How can a helical binder cover the greasy side chains and exposed backbone of a set of β-strands while accommodating the charged residues around them? That was the problem posed by this site on ScmD, a SynChlorMet cassette protein from Methanomicrobiaceae. Every structure and outcome here was computed, with no binding measurement behind it.

The target sequence: MTNADIKPVQNPQIIFREEFDDWAILFDPDTGEAYGLNPTGAWVWKLLDGKNSIEEICESIRGAFSDVPAGSPAEITTFIDELVEKGFAGQDVTPHGTG

The starting 94-residue minibinder: SEEEEEAEEEVEILIRKVRIIIKIARKALSVGNKGSDKERIKNLIEIFKRILKRLKKYINDPKVSASLKAALKRLYDEIEEIKEEFERIIEKSQ

This is the structural model for those sequences.
């Protein structure tokens, strides 16, 4: 099992607000933490549905947003790992199709 | 006029959005952000800058009533204060 096999999923308690020019805010009402997302980060967040691996997320960004400043796959992976470590997202090693 | 009604509707929507953002941001300041999340805090600062720009646009707009301008100015001052507090967090984490 590797990070590339993980299909991360949003913590449902996290509030996501798209605000201005596709920038967004993530807010955890239990801890009080708030984080800003640029447009690429907001798009990554929307793909954290437990159905996309990190590799698939990176491909989705690259294939769909040639004119958007996109992070490298390493930067996207680091961002997702930070979200998981802070409790904004979870790692689900069981594919969605088993439920 | 039709233009004045459209501008005031936009301002009312903006005021409501900014008030929510202020509540979120003040909660985040009160609990303290931890760790090495400089980029995420820098993104918040960018959002605040964009809010300040939009607030300033309507503060200077002759189509916006004086009462709405007063509300916008109060929000402007509050967002500016919040932005400076997050900037201090970035400076201290260096």
């Amino acid at each position: 099992m590797t990070n590339a096999d993980i299909k991360p999923v949003q913590n449902p308690q996290i509030i996501f607000r798209e605000e201005f020019d596709d920038w967004a805010i993530l807010f955890d009402p239990d801890t009080g933490e708030a984080y800003g997302l640029n447009p690429t980060g907001a798009w990554v967040w929307k793909l954290l549905d437990g159905k996309n691996s990190i590799e698939e997320i990176c491909e989705s960004i690259r294939g769909a947003f040639s004119d958007v400043p996109a992070g490298s796959p390493a930067e996207i992976t680091t961002f997702i790992d930070e979200l998981v470590e802070k409790g904004f997202a979870g790692q689900d090693v069981t594919p969605h199709g088993t439920g | 006029s039709e233009e004045e009604e459209e501008a005031e509707e936009e301002v009312e929507i903006l005021i409501r959005k900014v008030r929510i953002i202020i509540k979120i941001a003040r909660k985040a300041l009160s609990v303290g952000n931890k760790g090495s999340d400089k980029e995420r805090i820098k993104n918040l600062i960018e959002i605040f800058k964009r809010i300040l720009k939009r607030l300033k646009k309507y503060i200077n707009d002759p189509k916006v009533s004086a009462s709405l301008k007063a509300a916008l100015k109060r929000l402007y001052d509050e967002i500016e204060e919040i932005k400076e507090e997050f900037e201090r967090i970035i400076e201290k984490s260096q």

Each mutant was built on the best design so far, the incumbent, and compared with it. Swaps always name binder residues.

The first mutant was Lys17Tyr+Arg40Lys. Lys17, on helix 1, grazed target residues 17–20; Arg40, on helix 2, lay against the target's Tyr35 and Phe79, hydrogen-bonded backbone to backbone with Gly36 and formed a salt bridge with Glu82. The modelled interaction became far weaker. No reliable pose emerged, and neither swap could be blamed alone.

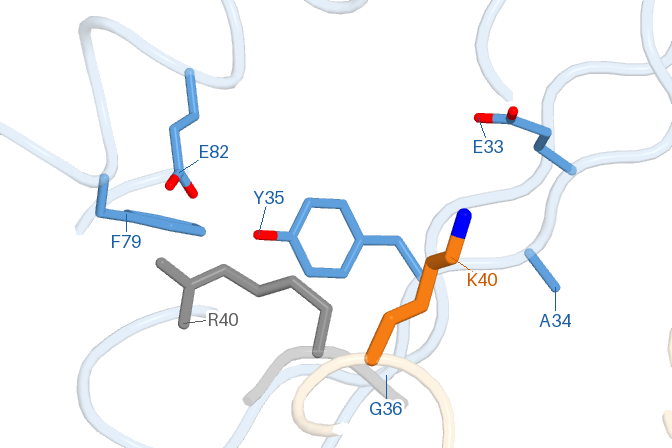
Arg40Lys near target Tyr35, Phe79 and Glu82, with the old side chain gray, the new one orange and target residues blue. Only one of the repeated predictions is pictured each time, with dashes for its possible hydrogen bonds; the text goes by what most predictions agree on, which may be fewer bonds.

In Asn33Phe+Asp37Gln+Ile47Val, the loop residues Asn33 and Asp37 had sat near the target's Ala34 and Glu82 respectively, while Ile47, on helix 2, had covered its Trp23, Ala24 and Ile25. Predicted binding weakened. Both new loop residues made only glancing contact, and Val47 no longer reached target Ala24. Thinner packing may have contributed, although contacts also shifted elsewhere.

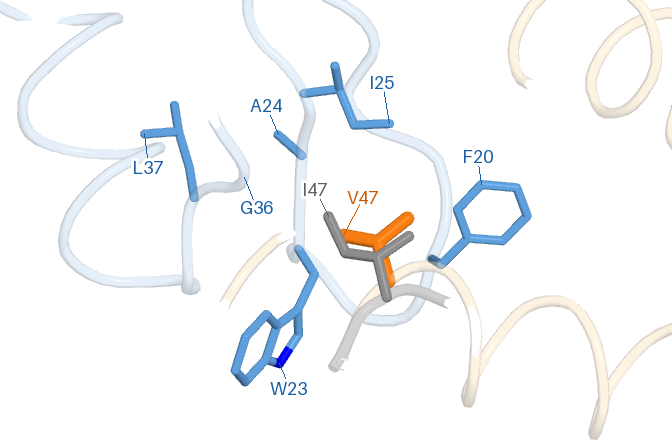
Ile47Val beside target Trp23, Ala24 and Ile25.

Ala28Leu+Leu44Ala changed a helix 1 alanine that skimmed the target's Gly32 and Ala34, and a helix 2 leucine seated on its Ile25, Ala34, Tyr35 and Gly36. The result was a much weaker modelled interaction, with no dependable pose. Either crowding at 28 or a cavity at 44 was plausible.

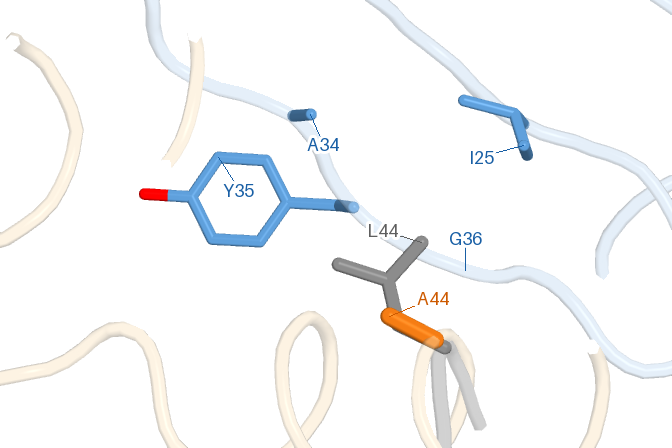
Leu44Ala, overlaid on the earlier pose, with target Ile25, Ala34 and Tyr35.

Leu44Asp altered that same leucine alone. Computed binding fell sharply, and the binder could not be placed with confidence. Aspartate probably took away hydrophobic contact while demanding the burial of a charge, which is costly without a partner to replace its surrounding water.

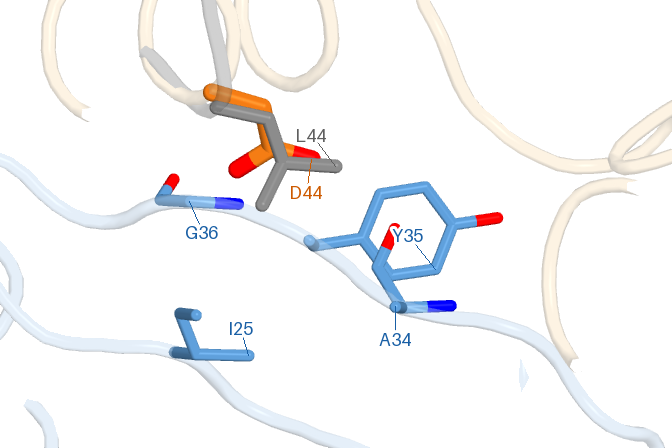
Leu44Asp, overlaid on the earlier pose, with target Ile25, Ala34 and Gly36.

Ala28Ser+Asp37Asn replaced the alanine near target Gly32 and Ala34 and the aspartate near target Glu82. The modelled interaction grew stronger, making this the incumbent. Both new residues touched the target only lightly. Relief of repulsion between two carboxylates was a reasonable explanation, but the serine's share could not be separated.

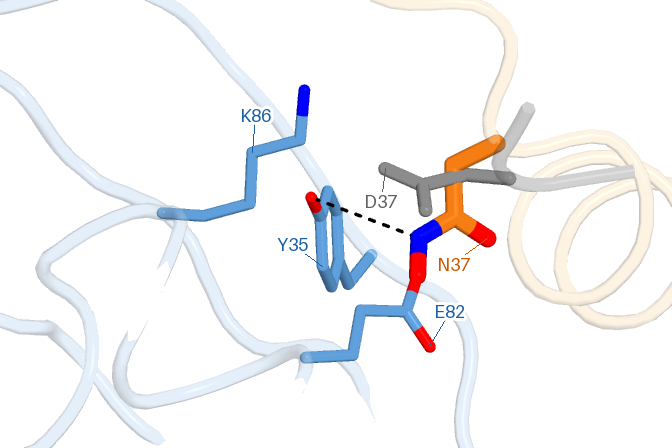
Asp37Asn near target Tyr35, Glu82 and Lys86.

Next came Leu14Pro+Lys17Val+Asn37Gln. Leu14, on helix 1, had rested on the target's Phe20, with Lys17 brushing the same strand and Asn37 just reaching target Glu82. Predicted binding was far weaker, and no trustworthy pose remained. Proline lacks the amide hydrogen a helix needs, and valine also favors helices poorly, so helix 1 may have suffered.

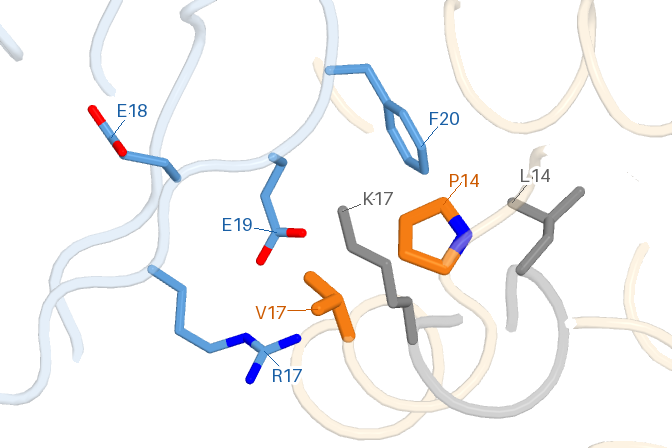
Lys17Val and Leu14Pro, overlaid on the earlier pose, along target Arg17 to Phe20.

Lys17Arg+Val31Tyr exchanged the lightly engaged lysine and a helix 1 valine lying on target Gly32. The interaction weakened in the model. The new arginine formed a salt bridge with the target's Glu19, bonded to its Glu18 backbone and met its Phe20, while Tyr31 covered target Thr31 and Gly32. The arginine also approached the target's own Arg17, so repulsion may have offset these added contacts.

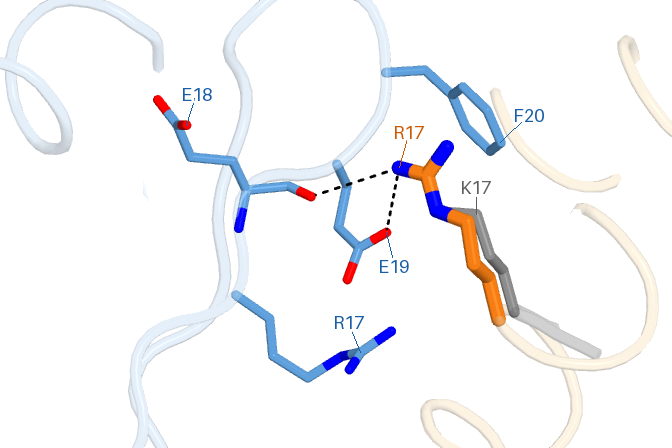
Lys17Arg beside target Arg17, Glu18, Glu19 and Phe20.

Before Lys27Asn+Arg50Phe, Lys27 on helix 1 lay across target Phe27 and Gly32, and Arg50 on helix 2 paired with target Asp21 while leaning on Trp23. A large loss of predicted binding followed. Phe50 met the target's Phe20 and Trp23 but could form no salt bridge, and Asn27 kept only target Phe27. Aromatic contact apparently did not repay those losses.

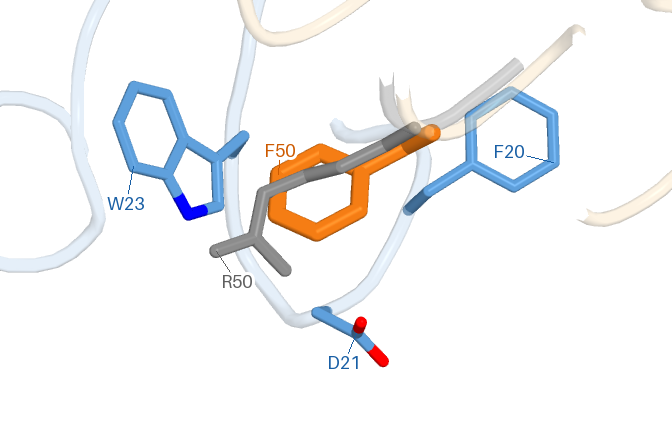
Arg50Phe among target Phe20, Asp21 and Trp23.

Leu44Lys+Arg50Glu changed the leucine over target Ile25 and the arginine paired with target Asp21. The modelled interaction was much weaker, leaving the pose uncertain. Both swaps had likely costs: a charge on a nonpolar patch, and one acid facing another.

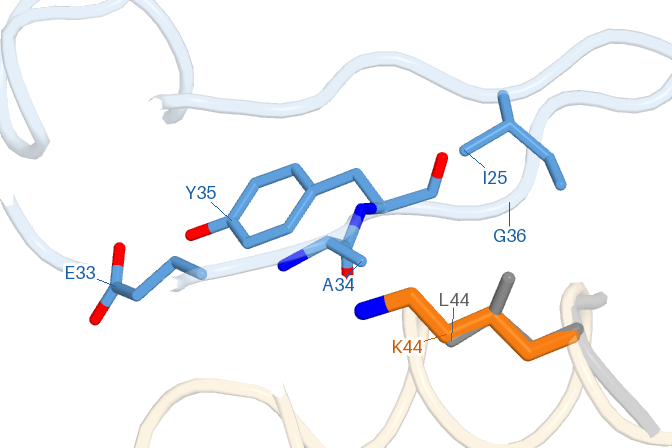
Leu44Lys, overlaid on the earlier pose, with target Ile25, Ala34 and Tyr35.

Ile21Ser replaced a helix 1 residue that had pressed against the target's Glu19 and Ile25. Predicted binding strengthened, and this mutant became the incumbent. Ser21 hydrogen-bonded to target Arg17 and Glu19. The binder's Lys17 also gained a backbone hydrogen bond to target Arg17 and contact with Phe20, while its Ile24 reached that same arginine. A small hydroxyl probably suited these charged neighbors better and let the helix settle against the strand.

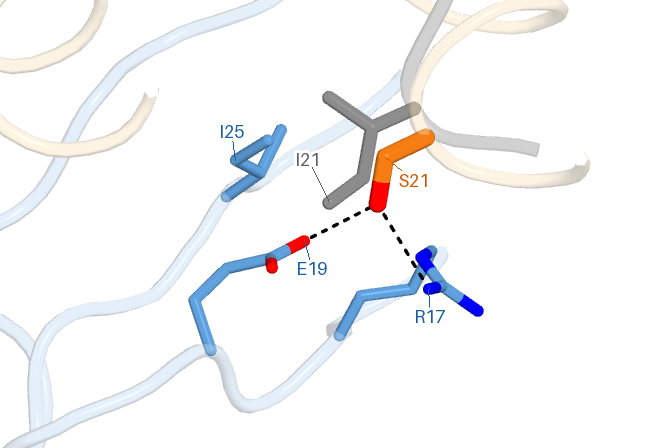
Ile21Ser with target Arg17, Glu19 and Ile25.

Ile24Ala+Leu44Glu+Ile51Glu involved both helices. Ile24 had touched the target's Arg17 and Phe27, Leu44 its Ile25, Ala34 and Gly36, and Ile51 its Phe20. The computed interaction weakened greatly, with no credible pose. Lost hydrophobic packing was the likely cause, though it could not be apportioned among the swaps.

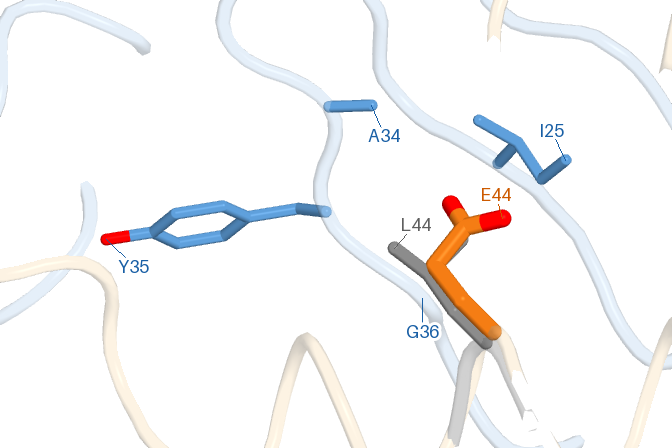
Leu44Glu, overlaid on the earlier pose, with target Ile25, Ala34 and Gly36.

Leu44Phe+Glu46Ile changed the same leucine and a helix 2 glutamate resting on target Trp23. Modelled binding came out weaker. Ile46 kept that contact and Phe44 covered the leucine's patch plus target Tyr35, but the binder's Ile47 lost target Ile25. The larger ring may have displaced its neighbor.

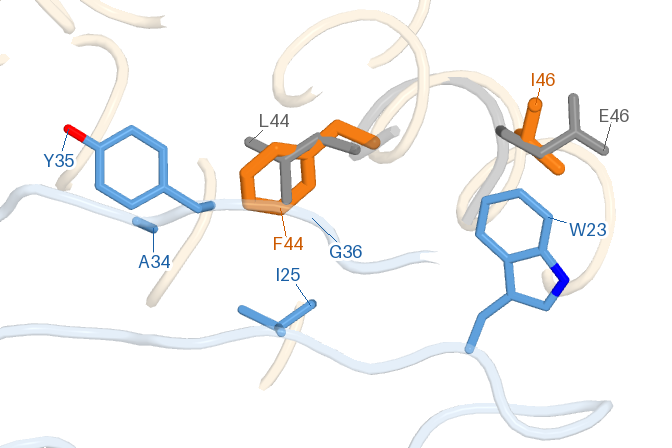
Leu44Phe and Glu46Ile near target Trp23, Ile25 and Tyr35.

In Lys17Met+Ile24Trp+Arg54Tyr, the lysine had hydrogen-bonded to target Arg17 and Glu18, the isoleucine had met target Arg17 and Phe27, and the helix 2 arginine had lain on target Phe20. Predicted binding dropped steeply. With no reliable pose, crowding by tryptophan was only one possible explanation.

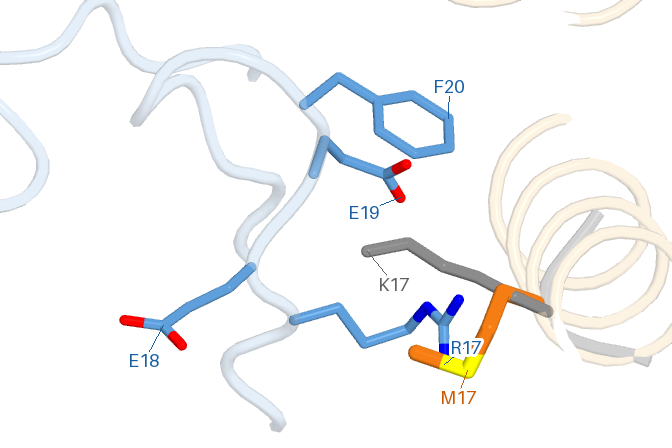
Lys17Met, overlaid on the earlier pose, along target Arg17 to Phe20.

Gly35Ser altered a loop residue that grazed the target's Lys86. The modelled interaction was essentially unchanged, and the incumbent stayed. Serine made no lasting target contact, consistent with a peripheral position.

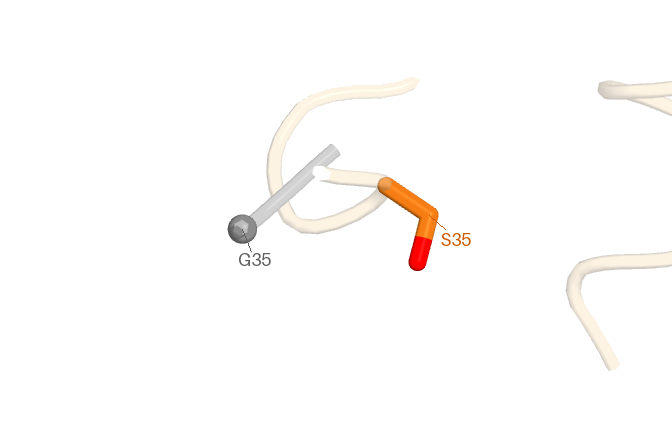
Gly35Ser, with the old binder overlaid on the new pose and no target residue near enough to draw.

Ser28Val+Ile47Phe replaced the serine skimming target residues 32–34 and the isoleucine on target Glu19, Trp23, Ala24 and Ile25. This gave a far weaker computed interaction. Phe47 kept those partners and Val28 met target Phe27 and Ala34, yet the binder's Lys17 lost its hydrogen bonds and its contact with target Phe20. Extra bulk may have levered helix 1 out of position.

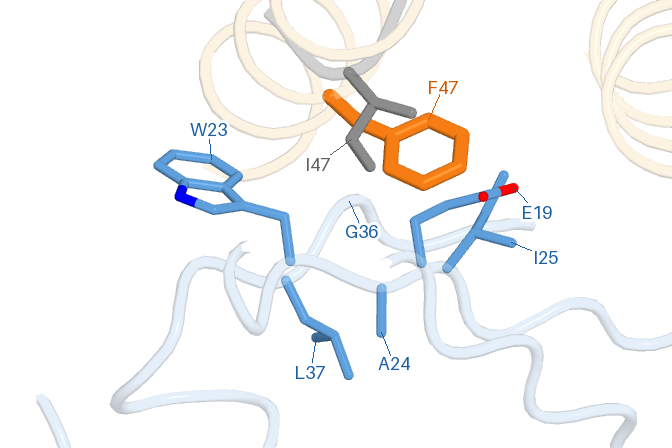
Ile47Phe among target Glu19, Trp23, Ala24 and Ile25.

Gly35Ser+Arg40Ala+Lys56Glu combined the loop swap with two on helix 2. Arg40 had contacted the target's Tyr35 and Phe79 and paired with its Glu82; Lys56 had no persistent target partner. The modelled interaction became stronger, and all three swaps were kept. Ala40 retained target Tyr35 and made a backbone hydrogen bond with Gly36, while the binder's Ser28 gained packing and a hydrogen bond at target Ala34. Ser35 scarcely reached the target, and Glu56 made no steady contact. A smaller residue at 40 may have allowed closer seating despite the lost salt bridge, but no mutant isolated it.

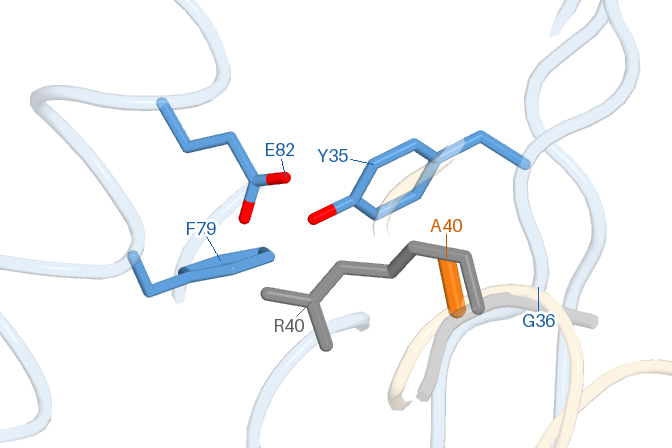
Arg40Ala near target Tyr35, Gly36, Phe79 and Glu82.

That mutant was the best overall, carrying Ile21Ser+Ala28Ser+Gly35Ser+Asp37Asn+Arg40Ala+Lys56Glu. Its interface was confidently modelled, and its predicted interaction was far stronger than the starting design's.

The final sequence: SEEEEEAEEEVEILIRKVRISIKIARKSLSVGNKSSNKEAIKNLIEIFKRILKRLEKYINDPKVSASLKAALKRLYDEIEEIKEEFERIIEKSQ

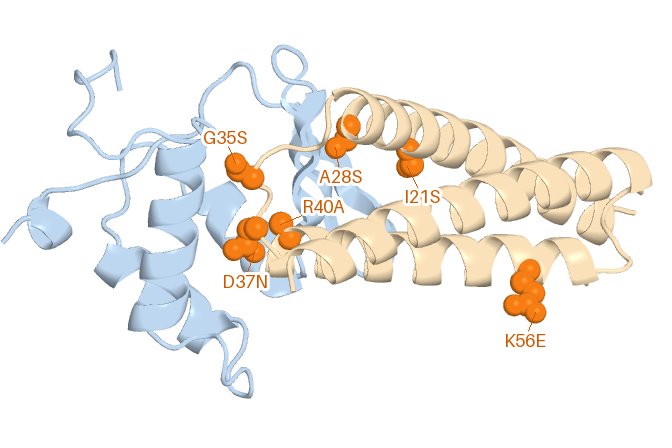
The final complex, with the target pale blue, the binder pale orange and side chains that differ from the start as orange spheres.

The predictions favored a binder with a snug aliphatic center: Leu44 over the target's Ile25, Ala34 and Gly36, and Ile47 over its Trp23, Ala24 and Ile25. Around this, the binder's Leu14 and Ile51 covered target Phe20, its Ile24 and Lys27 covered target Phe27, and its Arg50 and Arg54 paired with target Asp21. Along the target's Arg17 to Phe20 strand, the best design used Lys17 and a small hydrogen-bonding residue at 21. Small side chains at 28 and 40, bonded to the target's backbone, and a neutral asparagine at 37, bonded to its Glu82, completed the fit.

The models disfavored charge at binder position 44, and also combinations that shrank or enlarged 44 or 47, added bulk at 24 or 28, replaced Lys17 or Arg50, or put proline in helix 1. The preferences at 21 and 44 had support from single swaps; the rest were inferred from contacts and combined changes.